# Shaping a nanobody interface against Cas1

The target is CRISPR-associated protein Cas1 from Bacteroidales, possibly a single domain of it. All structures here are computed, and changes in binding reflect how a model rates each variant's interface, not any measurement.

Target sequence: MLKRALFFSTPFCLSLRDNQLVIATKEAPNLRKSVPIEDIGVVVLEHQQTTVTLPLLNALSDRNVAVAFATATGCPTPC

Starting nanobody, with 119 residues: QVQLVESGGGLVQAGGSLRLSCAASGITFSGNSNGWYRQAPGKERELVAGINSGDGSTYYADSVKGRFTISRDNAKNTVYLQMNSLKPEDTAVYYCAALSVDGDRLLYWGQGTQVTVSS

The two are predicted to dock like this:
């Protein structure tokens, strides 16, 4: 079975609902997509303005999903 | 390769109607979320209508409620925006967007279609 690799290269708001990763755009949170965590192998956070909730991080850890951090091309500025 | 292609834009008089279409290749709209954004000169891009995966809920910006309708034809892999009672302030480039996990990215954009509403 192939698991997804999700690359969050622009700002998103990531949260947990019903054991699913909820992906919402930061500029328009009314547009969203849910993904079952069991389908995910790795999450790559590439934008410093992307937010994640602690319940989501715990659920990803419980399912052994790798969480990686990468800097997008350009200047990563502390906020 | 994922492509989103908008069509149906043009010039229309105030009070008129247009129907925008967005056809996709390389991803499936079924099970994913779609939006129509617009960007007027000198303004930031804004989401004007959306249709979400799962529950199929729809979103409309207050400025277009009652006038615009988003719909999706999964058999044709196409999203539509029906725009009625058009006003000059609706003049913008309209972009189709897809929020999908089935491709190499999460957020895909079309190249845009110009809508111009004259008095």
């Amino acid at each position: 079975m192939l698991k997804r690799a999700l690359f969050f290269s622009t700002p998103f708001c990531l949260s947990l609902r019903d054991n699913q990763l909820v992906i919402a755009t930061k500029e328009a949170p009314n547009l969203r997509k849910s993904v079952p965590i069991e389908d995910i192998g790795v999450v790559v956070l590439e934008h410093q303005q992307t937010t994640v909730t602690l319940p989501l991080l715990n659920a990803l850890s419980d399912r052994n999903v790798a969480v990686a951090f990468a800097t997008a091309t350009g200047c990563p500025t502390p906020c | 390769q994922v492509q989103l292609v908008e069509s149906g834009g043009g010039l229309v008089q105030a009070g008129g109607s247009l129907r925008l279409s967005c056809a996709a290749s390389g991803i499936t709209f079924s099970g994913n979320s779609n939006g129509w954004y617009r960007q007027a000169p000198g303004k930031e891009r804004e989401l004007v209508a959306g249709i979400n995966s799962g529950d199929g809920s729809t979103y409309y910006a207050d400025s277009v409620k009652g006038r615009f309708t988003i719909s999706r034809d999964n058999a044709k892999n196409t999203v539509y925006l029906q725009m009625n009672s058009l006003k000059p302030e609706d003049t913008a480039v309209y972009y189709c967007a897809a929020l999908s996990v089935d491709g190499d990215r999460l957020l895909y954009w079309g190249q845009g279609t110009q809508v111009t509403v004259s008095s």

Numbering runs sequentially along each chain and follows no antibody scheme.

The nanobody sits against a target loop and its neighbouring strands. In CDR1, G31 and S33 hydrogen-bond to the target's K33 and R32, while N52 in CDR2 bonds to the backbone of N30 and R32. Binder residues Y37, L47 and Y59 rest against the same loop. In CDR3, L99 and V101 lie on the strands around target K33, D102 forms a salt bridge with R4, L106 covers F8 and F12, and L107 touches T25.

Each step alters the working design, the best one so far. Substitutions are always in the binder.

## N52->V + L99->E

Predicted binding is greatly reduced, and the model finds no reliable pose. Valine cannot reproduce N52's hydrogen bonds to the target backbone. Glutamate puts a charge where L99 lay against target I23, R32 and K33. Either change could be responsible.

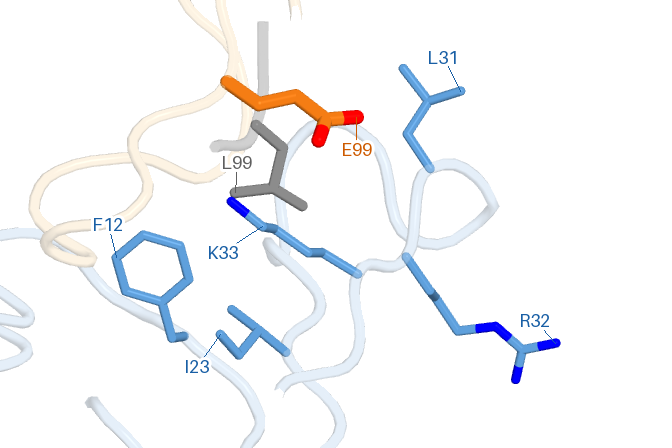
L99->E beside target F12, I23, L31, R32 and K33, with the old side chain gray, the new one orange and target residues blue. Throughout, dashed lines are the polar contacts of just the one model drawn; a bond that most other predictions lack is treated as absent in the text.

## S33->L + N52->E

This pair is predicted to be very harmful, leaving the placement of the nanobody uncertain. Both original residues hydrogen-bond to the backbone of target R32. Neither replacement has a side-chain hydrogen-bond donor, which may leave that backbone without partners.

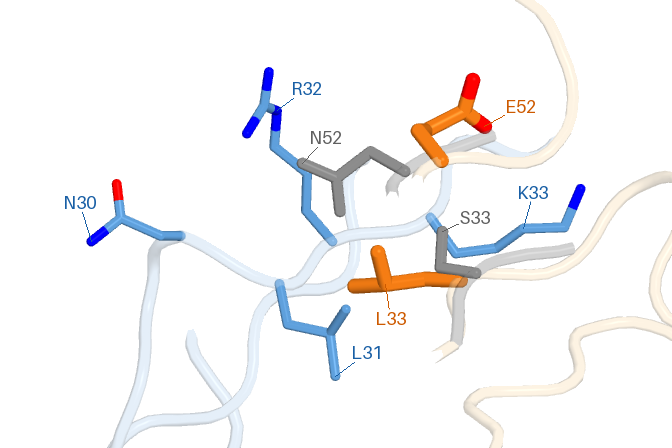
S33->L and N52->E, laid onto the earlier pose, near target N30, L31, R32 and K33.

## V101->A + R105->P

Predicted affinity rises, and this variant becomes the working design. R105 in CDR3 had no steady contact, whereas proline lies against target F8, F12 and I23, a nonpolar patch suited to its ring. A101 keeps valine's backbone bond to R4 and its contact with K33, but gives up L6 and V35.

The rest of CDR3 adjusts: G103 bonds to target R4 through its backbone and D104 meets F7, while D102 loses its salt bridge and L106 its packing on F8 and F12. Proline's fit is an attractive explanation, though the substitutions are not tested apart.

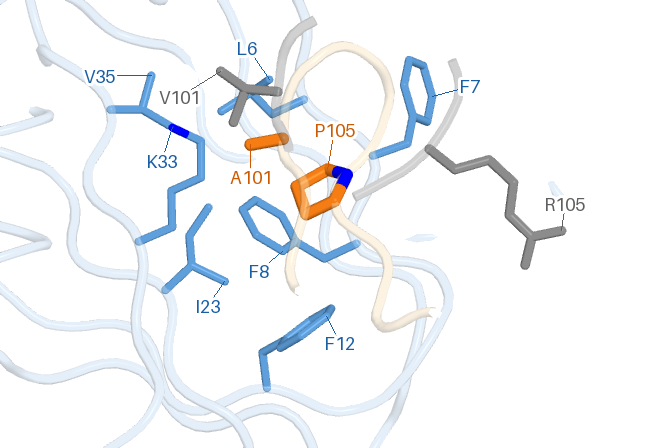
V101->A and R105->P with target L6, F7, F8, F12, I23, K33 and V35.

## S53->D + D104->G

The combination is predicted to impair binding. In CDR2, D53 replaces serine's hydrogen bond to target K33 with a salt bridge and also bonds to the S34 backbone. Glycine, however, loses D104's packing and hydrogen bond with target F7, and the G103 bond to R4 disappears. The CDR3 losses may outweigh the new charge pair.

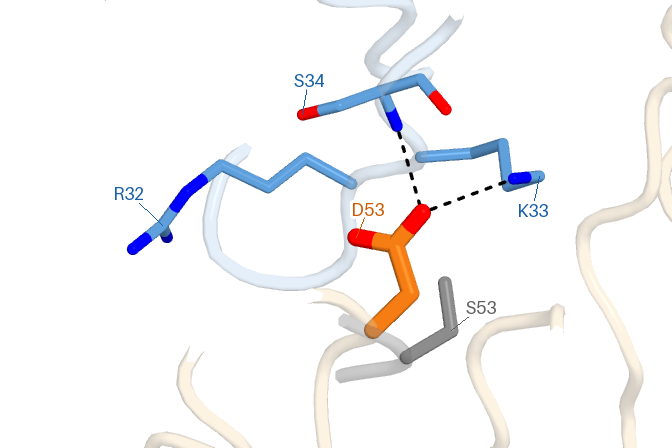
S53->D near target R32, K33 and S34.

## Y59->N + D104->V

Here predicted affinity falls steeply. Asparagine only grazes target N30, where tyrosine offered a broad ring, and valine makes little contact with F7. G103 trades its bond to target R4 for one to the F7 backbone, and P105 leaves I23. Two separate parts of the interface appear to loosen.

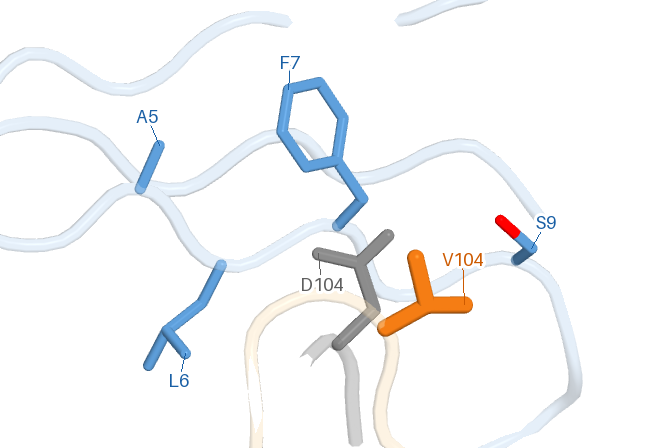
D104->V alongside target A5, L6, F7 and S9.

## A101->L + L106->F

These substitutions are predicted to be strongly harmful. L101 retains alanine's contacts and adds target I23, while F106 settles on T10, which leucine only brushed. The contacts do not explain the decline, but they show that more packing need not mean a better design.

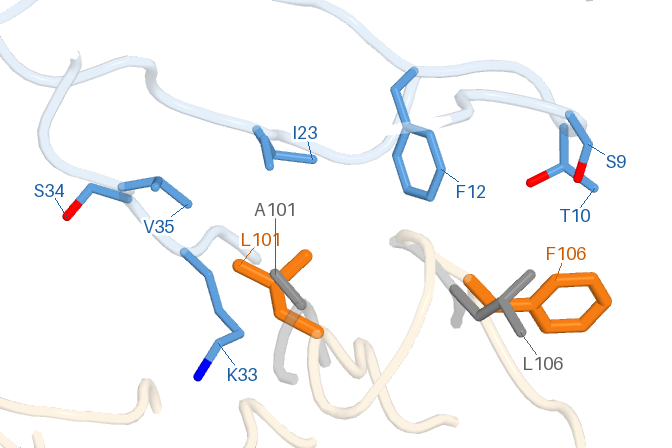
A101->L and L106->F among target S9, T10, F12, I23, K33 and V35.

## G35->V + N52->M

Predicted binding drops sharply, with no dependable pose. Valine adds bulk at a CDR1 position that just reached target L31. Methionine lacks the amide through which N52 bonds to the backbone of N30 and R32. Crowding and lost hydrogen bonds are both plausible causes.

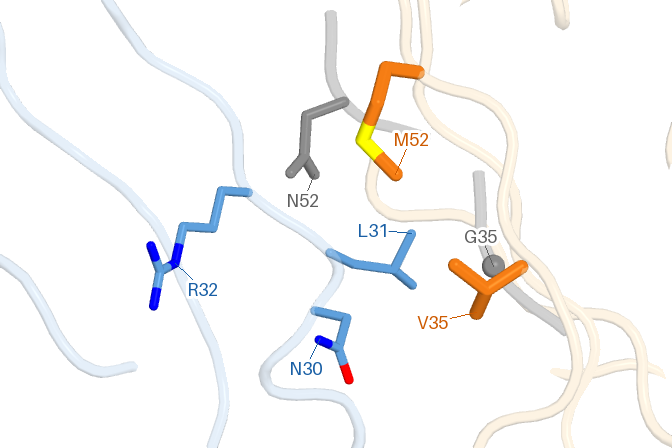
G35->V and N52->M near target N30, L31 and R32.

## N52->L + L107->S

The pair is predicted to impair binding severely, and the model cannot place the binder with confidence. Leucine approximates asparagine's shape without its polarity, and serine removes most of the side chain that touched target T25. Four different replacements of N52 have now accompanied a lost pose, suggesting that its amide helps position the binder, although none was made alone.

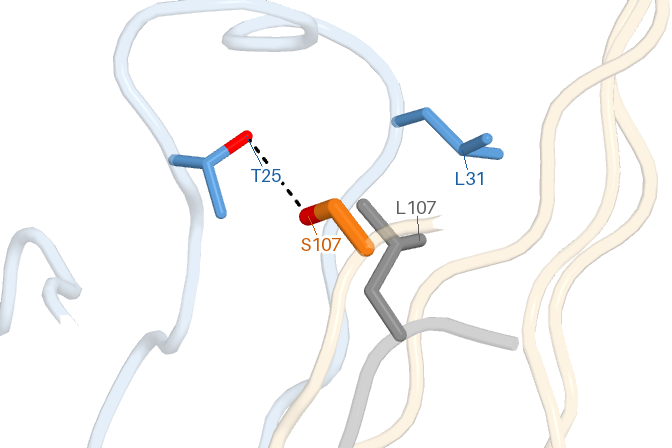
L107->S beside target T25 and L31.

## S53->E + L107->S

Predicted binding is reduced. Like aspartate, E53 forms a salt bridge with target K33 and bonds to the S34 backbone, but S107 loses leucine's hold on T25. Binder L47 and N52 gain loop contacts as Y37, L99 and A101 shed some of theirs. A pose survives with S107 here, which points further to N52->L as the reason it vanished in the previous step.

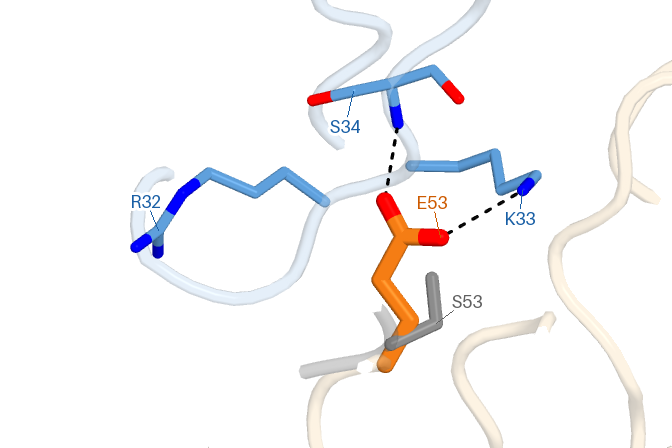
S53->E next to target R32, K33 and S34.

## D104->G + P105->H

A large fall in affinity is predicted. Histidine leaves the target's F8, F12 and I23 patch and merely skims S9, while glycine hardly reaches F7. Binder L106 returns to F8 and F12, and D102 regains its salt bridge with R4 as G103 loses its bond there. CDR3 thus resembles its starting arrangement, apparently the less favorable one.

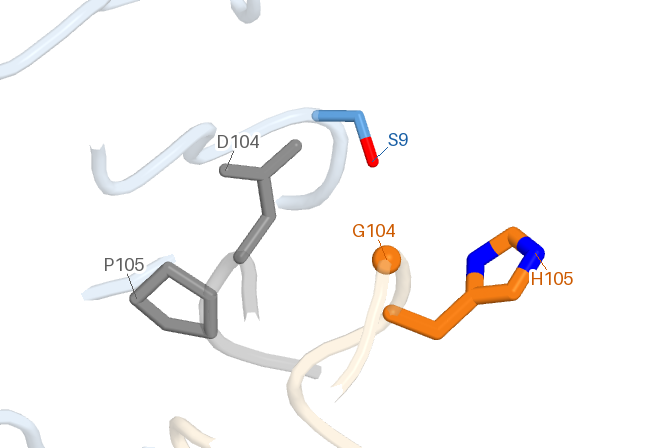
D104->G and P105->H near target S9, with the old binder laid onto the new pose.

## S100->D + D104->V

This variant is predicted to bind far more weakly. Position 100 has no steady target contact with either side chain. V104 again loses aspartate's interactions with target F7, G103 switches from R4 to F7, and P105 leaves I23, although D102 recovers its salt bridge. The recurring pattern suggests that D104 supports the shape of CDR3.

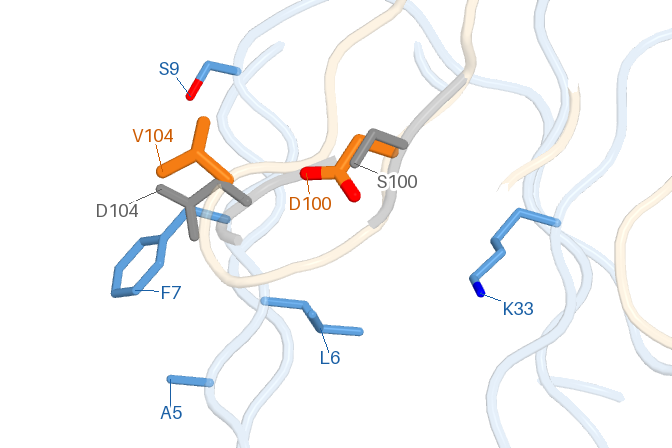
S100->D and D104->V with target A5, L6, F7, S9 and K33.

## L99->Y + D102->E

Predicted binding is much reduced. Tyrosine touches the same target residues as leucine: F12, I23, L31, R32 and K33. E102, like aspartate, has only a glancing contact with R4. A larger, partly polar ring might fit this enclosed site poorly, but the contacts give no clear explanation.

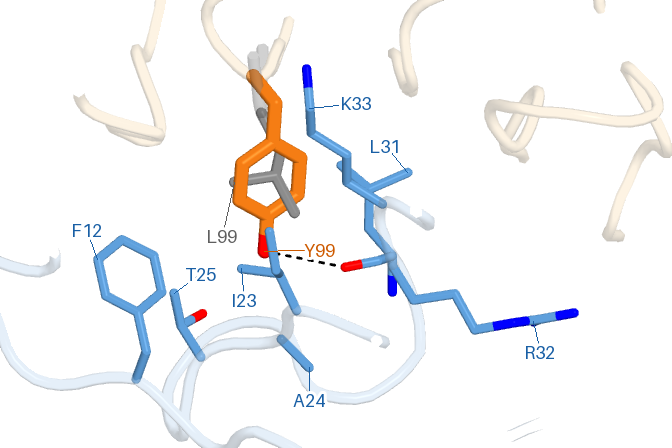
L99->Y amid target F12, I23, T25, L31, R32 and K33.

## A101->T + L107->K

Together these are predicted to be very harmful. Threonine keeps alanine's contacts, adds a hydrogen bond to target R4 and reaches V35. Lysine loses the packing that L107 made on T25. That loss may dominate, or extra bulk at position 101 may be unwelcome.

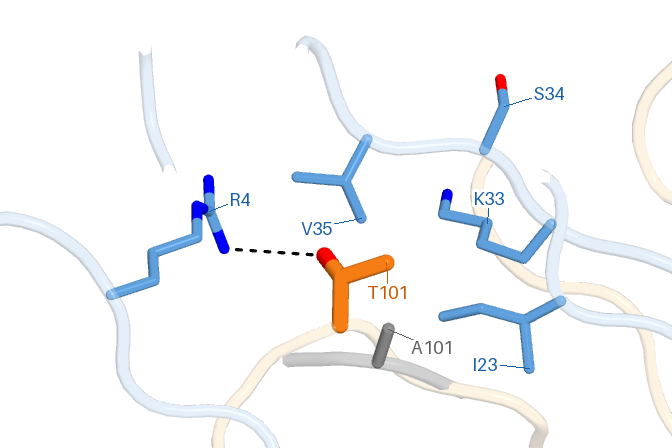
A101->T beside target R4, I23, K33, S34 and V35.

## S100->D + L106->G

Predicted binding is improved, and both substitutions enter the working design. D100 has no steady contact, and G106 only brushes target F12, where leucine skimmed S9, T10 and F12. Elsewhere, binder S53 gains a hydrogen bond to the R32 backbone.

The benefit is probably indirect, perhaps because glycine lets CDR3 turn more easily after P105. The presence of D100 here also makes V104 the likelier cause of their earlier joint decline.

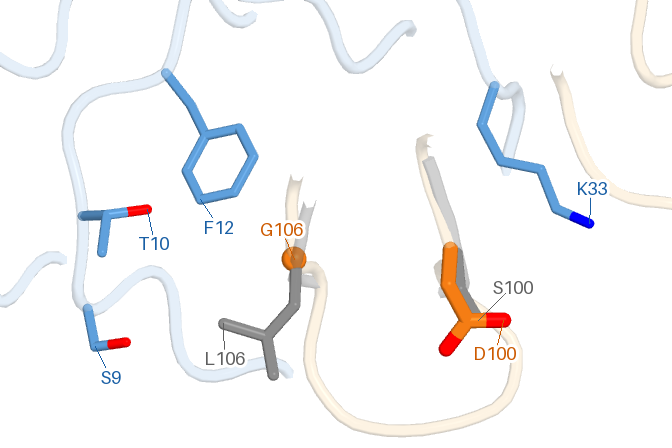
S100->D and L106->G near target S9, T10, F12 and K33.

## Y59->Q + A98->L

Affinity is predicted to fall. Glutamine preserves tyrosine's hydrogen bond to the backbone of target N30 but loses the ring's packing. L98 in CDR3 engages target L31 no more than alanine did, and neighbouring L99 loses K33. As with asparagine, an amide at position 59 seems a poor substitute for an aromatic surface.

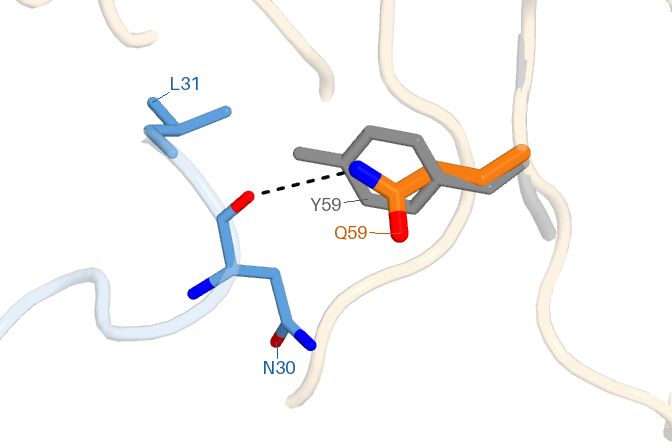
Y59->Q beside target N30 and L31.

## G103->T + L107->Q

The model predicts a severe loss of binding. T103 loses glycine's backbone bond to target R4, perhaps because a branched residue disfavors the required conformation. Q107 gives up leucine's packing on T25, E27 and A28. Binder S53 and Y59 also lose hydrogen bonds to the target loop, and new contacts from L47, N52 and L99 evidently do not compensate.

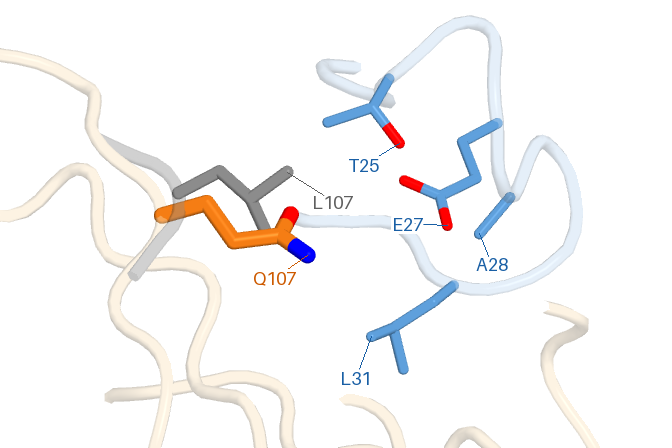
L107->Q with target T25, E27, A28 and L31.

## D104->V + P105->L

Predicted affinity falls a long way. V104 loses target F7, while L105 keeps F8 but exchanges F12 and I23 for L6. Binder D102 and G103 both lose their backbone bonds to R4, and L99 leaves I23. Leucine is nonpolar like proline but does not restrain the backbone as proline does, which may matter here.

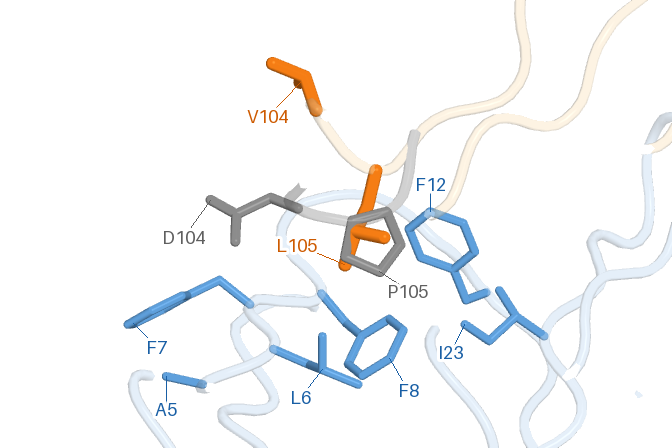
D104->V and P105->L among target L6, F7, F8, F12 and I23.

## S53->P + P105->N

This combination is predicted to impair binding greatly. P53 still rests on target K33 but loses serine's bond to the R32 backbone. N105 keeps F8 and F12 and bonds to the F7 backbone, yet loses I23. Although binder Y37 gains a bond to N30, D102 and G103 again release R4, this time with D104 unchanged.

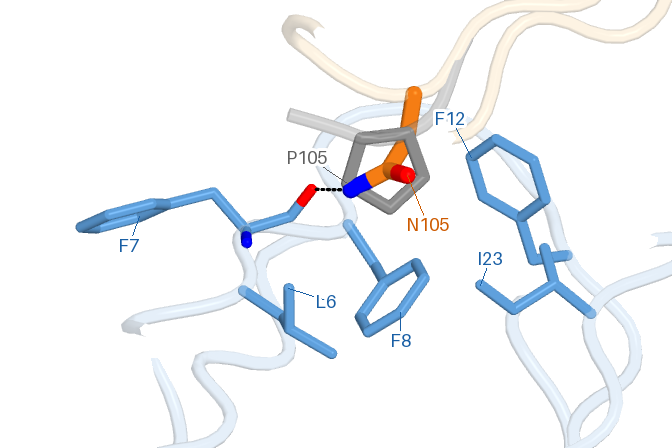
P105->N beside target L6, F7, F8, F12 and I23.

## N32->A + S53->P

The pair is predicted to be helpful and is carried forward. In CDR1, alanine gives up N32's hydrogen bond to target K33. P53 again keeps K33 and loses the R32 bond. Binder Y37 gains hydrogen bonds to both the backbone and side chain of N30, while D104 loses its packing on F7.

Proline may stiffen CDR2 and help seat the framework, though its effect cannot be separated from alanine's. Its presence in an improved design points to P105->N as the main liability in the previous step.

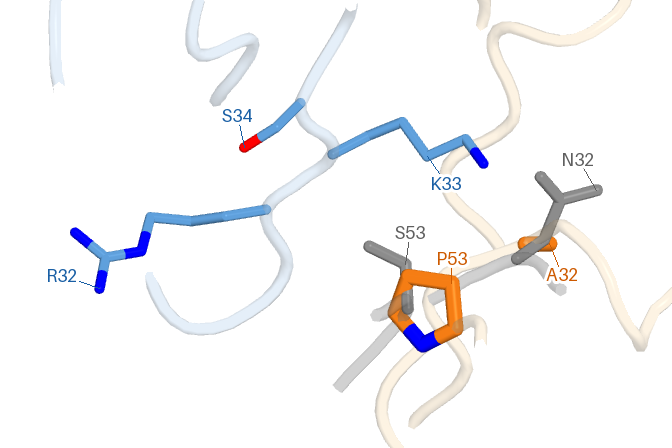
N32->A and S53->P near target R32, K33 and S34.

## What the target asks of a binder

The best design carries N32->A + S53->P + S100->D + V101->A + R105->P + L106->G. It has a confidently modelled interface and is predicted to bind far better than the starting nanobody.

Final sequence: QVQLVESGGGLVQAGGSLRLSCAASGITFSGASNGWYRQAPGKERELVAGINPGDGSTYYADSVKGRFTISRDNAKNTVYLQMNSLKPEDTAVYYCAALDADGDPGLYWGQGTQVTVSS

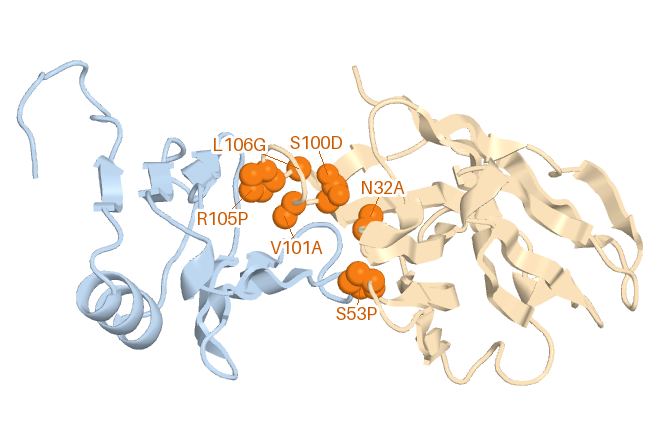
The final complex, with the target pale blue, the binder pale orange and side chains that differ from the start as orange spheres.

On the target's strands, the predictions favor a compact CDR3. Binder P105 fits against F8, F12 and I23, and L99 lies against I23, L31, R32 and K33. The backbone of A101, D102 and G103 holds target R4, while D102 pairs with K33. Small residues are favored at 101, 103 and 106. Aspartate is favored at 104, possibly for loop shape, since its F7 contact proves dispensable.

Along the target's loop, the predictions favor leucine at 107 against T25, E27 and A28, joined by framework W109. Binder Y37 and Y59 offer aromatic surfaces and hydrogen bonds around N30. S33 bonds to the R32 backbone, and G31 and P53 meet K33. N52 has no steady contact in the final model, but every variant replacing it lost its pose, so it is prudent to keep.

The predictions disfavor replacing P105 or D104, enlarging 101 or 103, placing polar residues at 107, and exchanging Y59 for an amide or L99 for glutamate or tyrosine. Variants with an acidic residue at 53 also fall short despite a salt bridge. Because all substitutions came in pairs, these preferences are inferences, firmest where the same pattern recurs with different partners.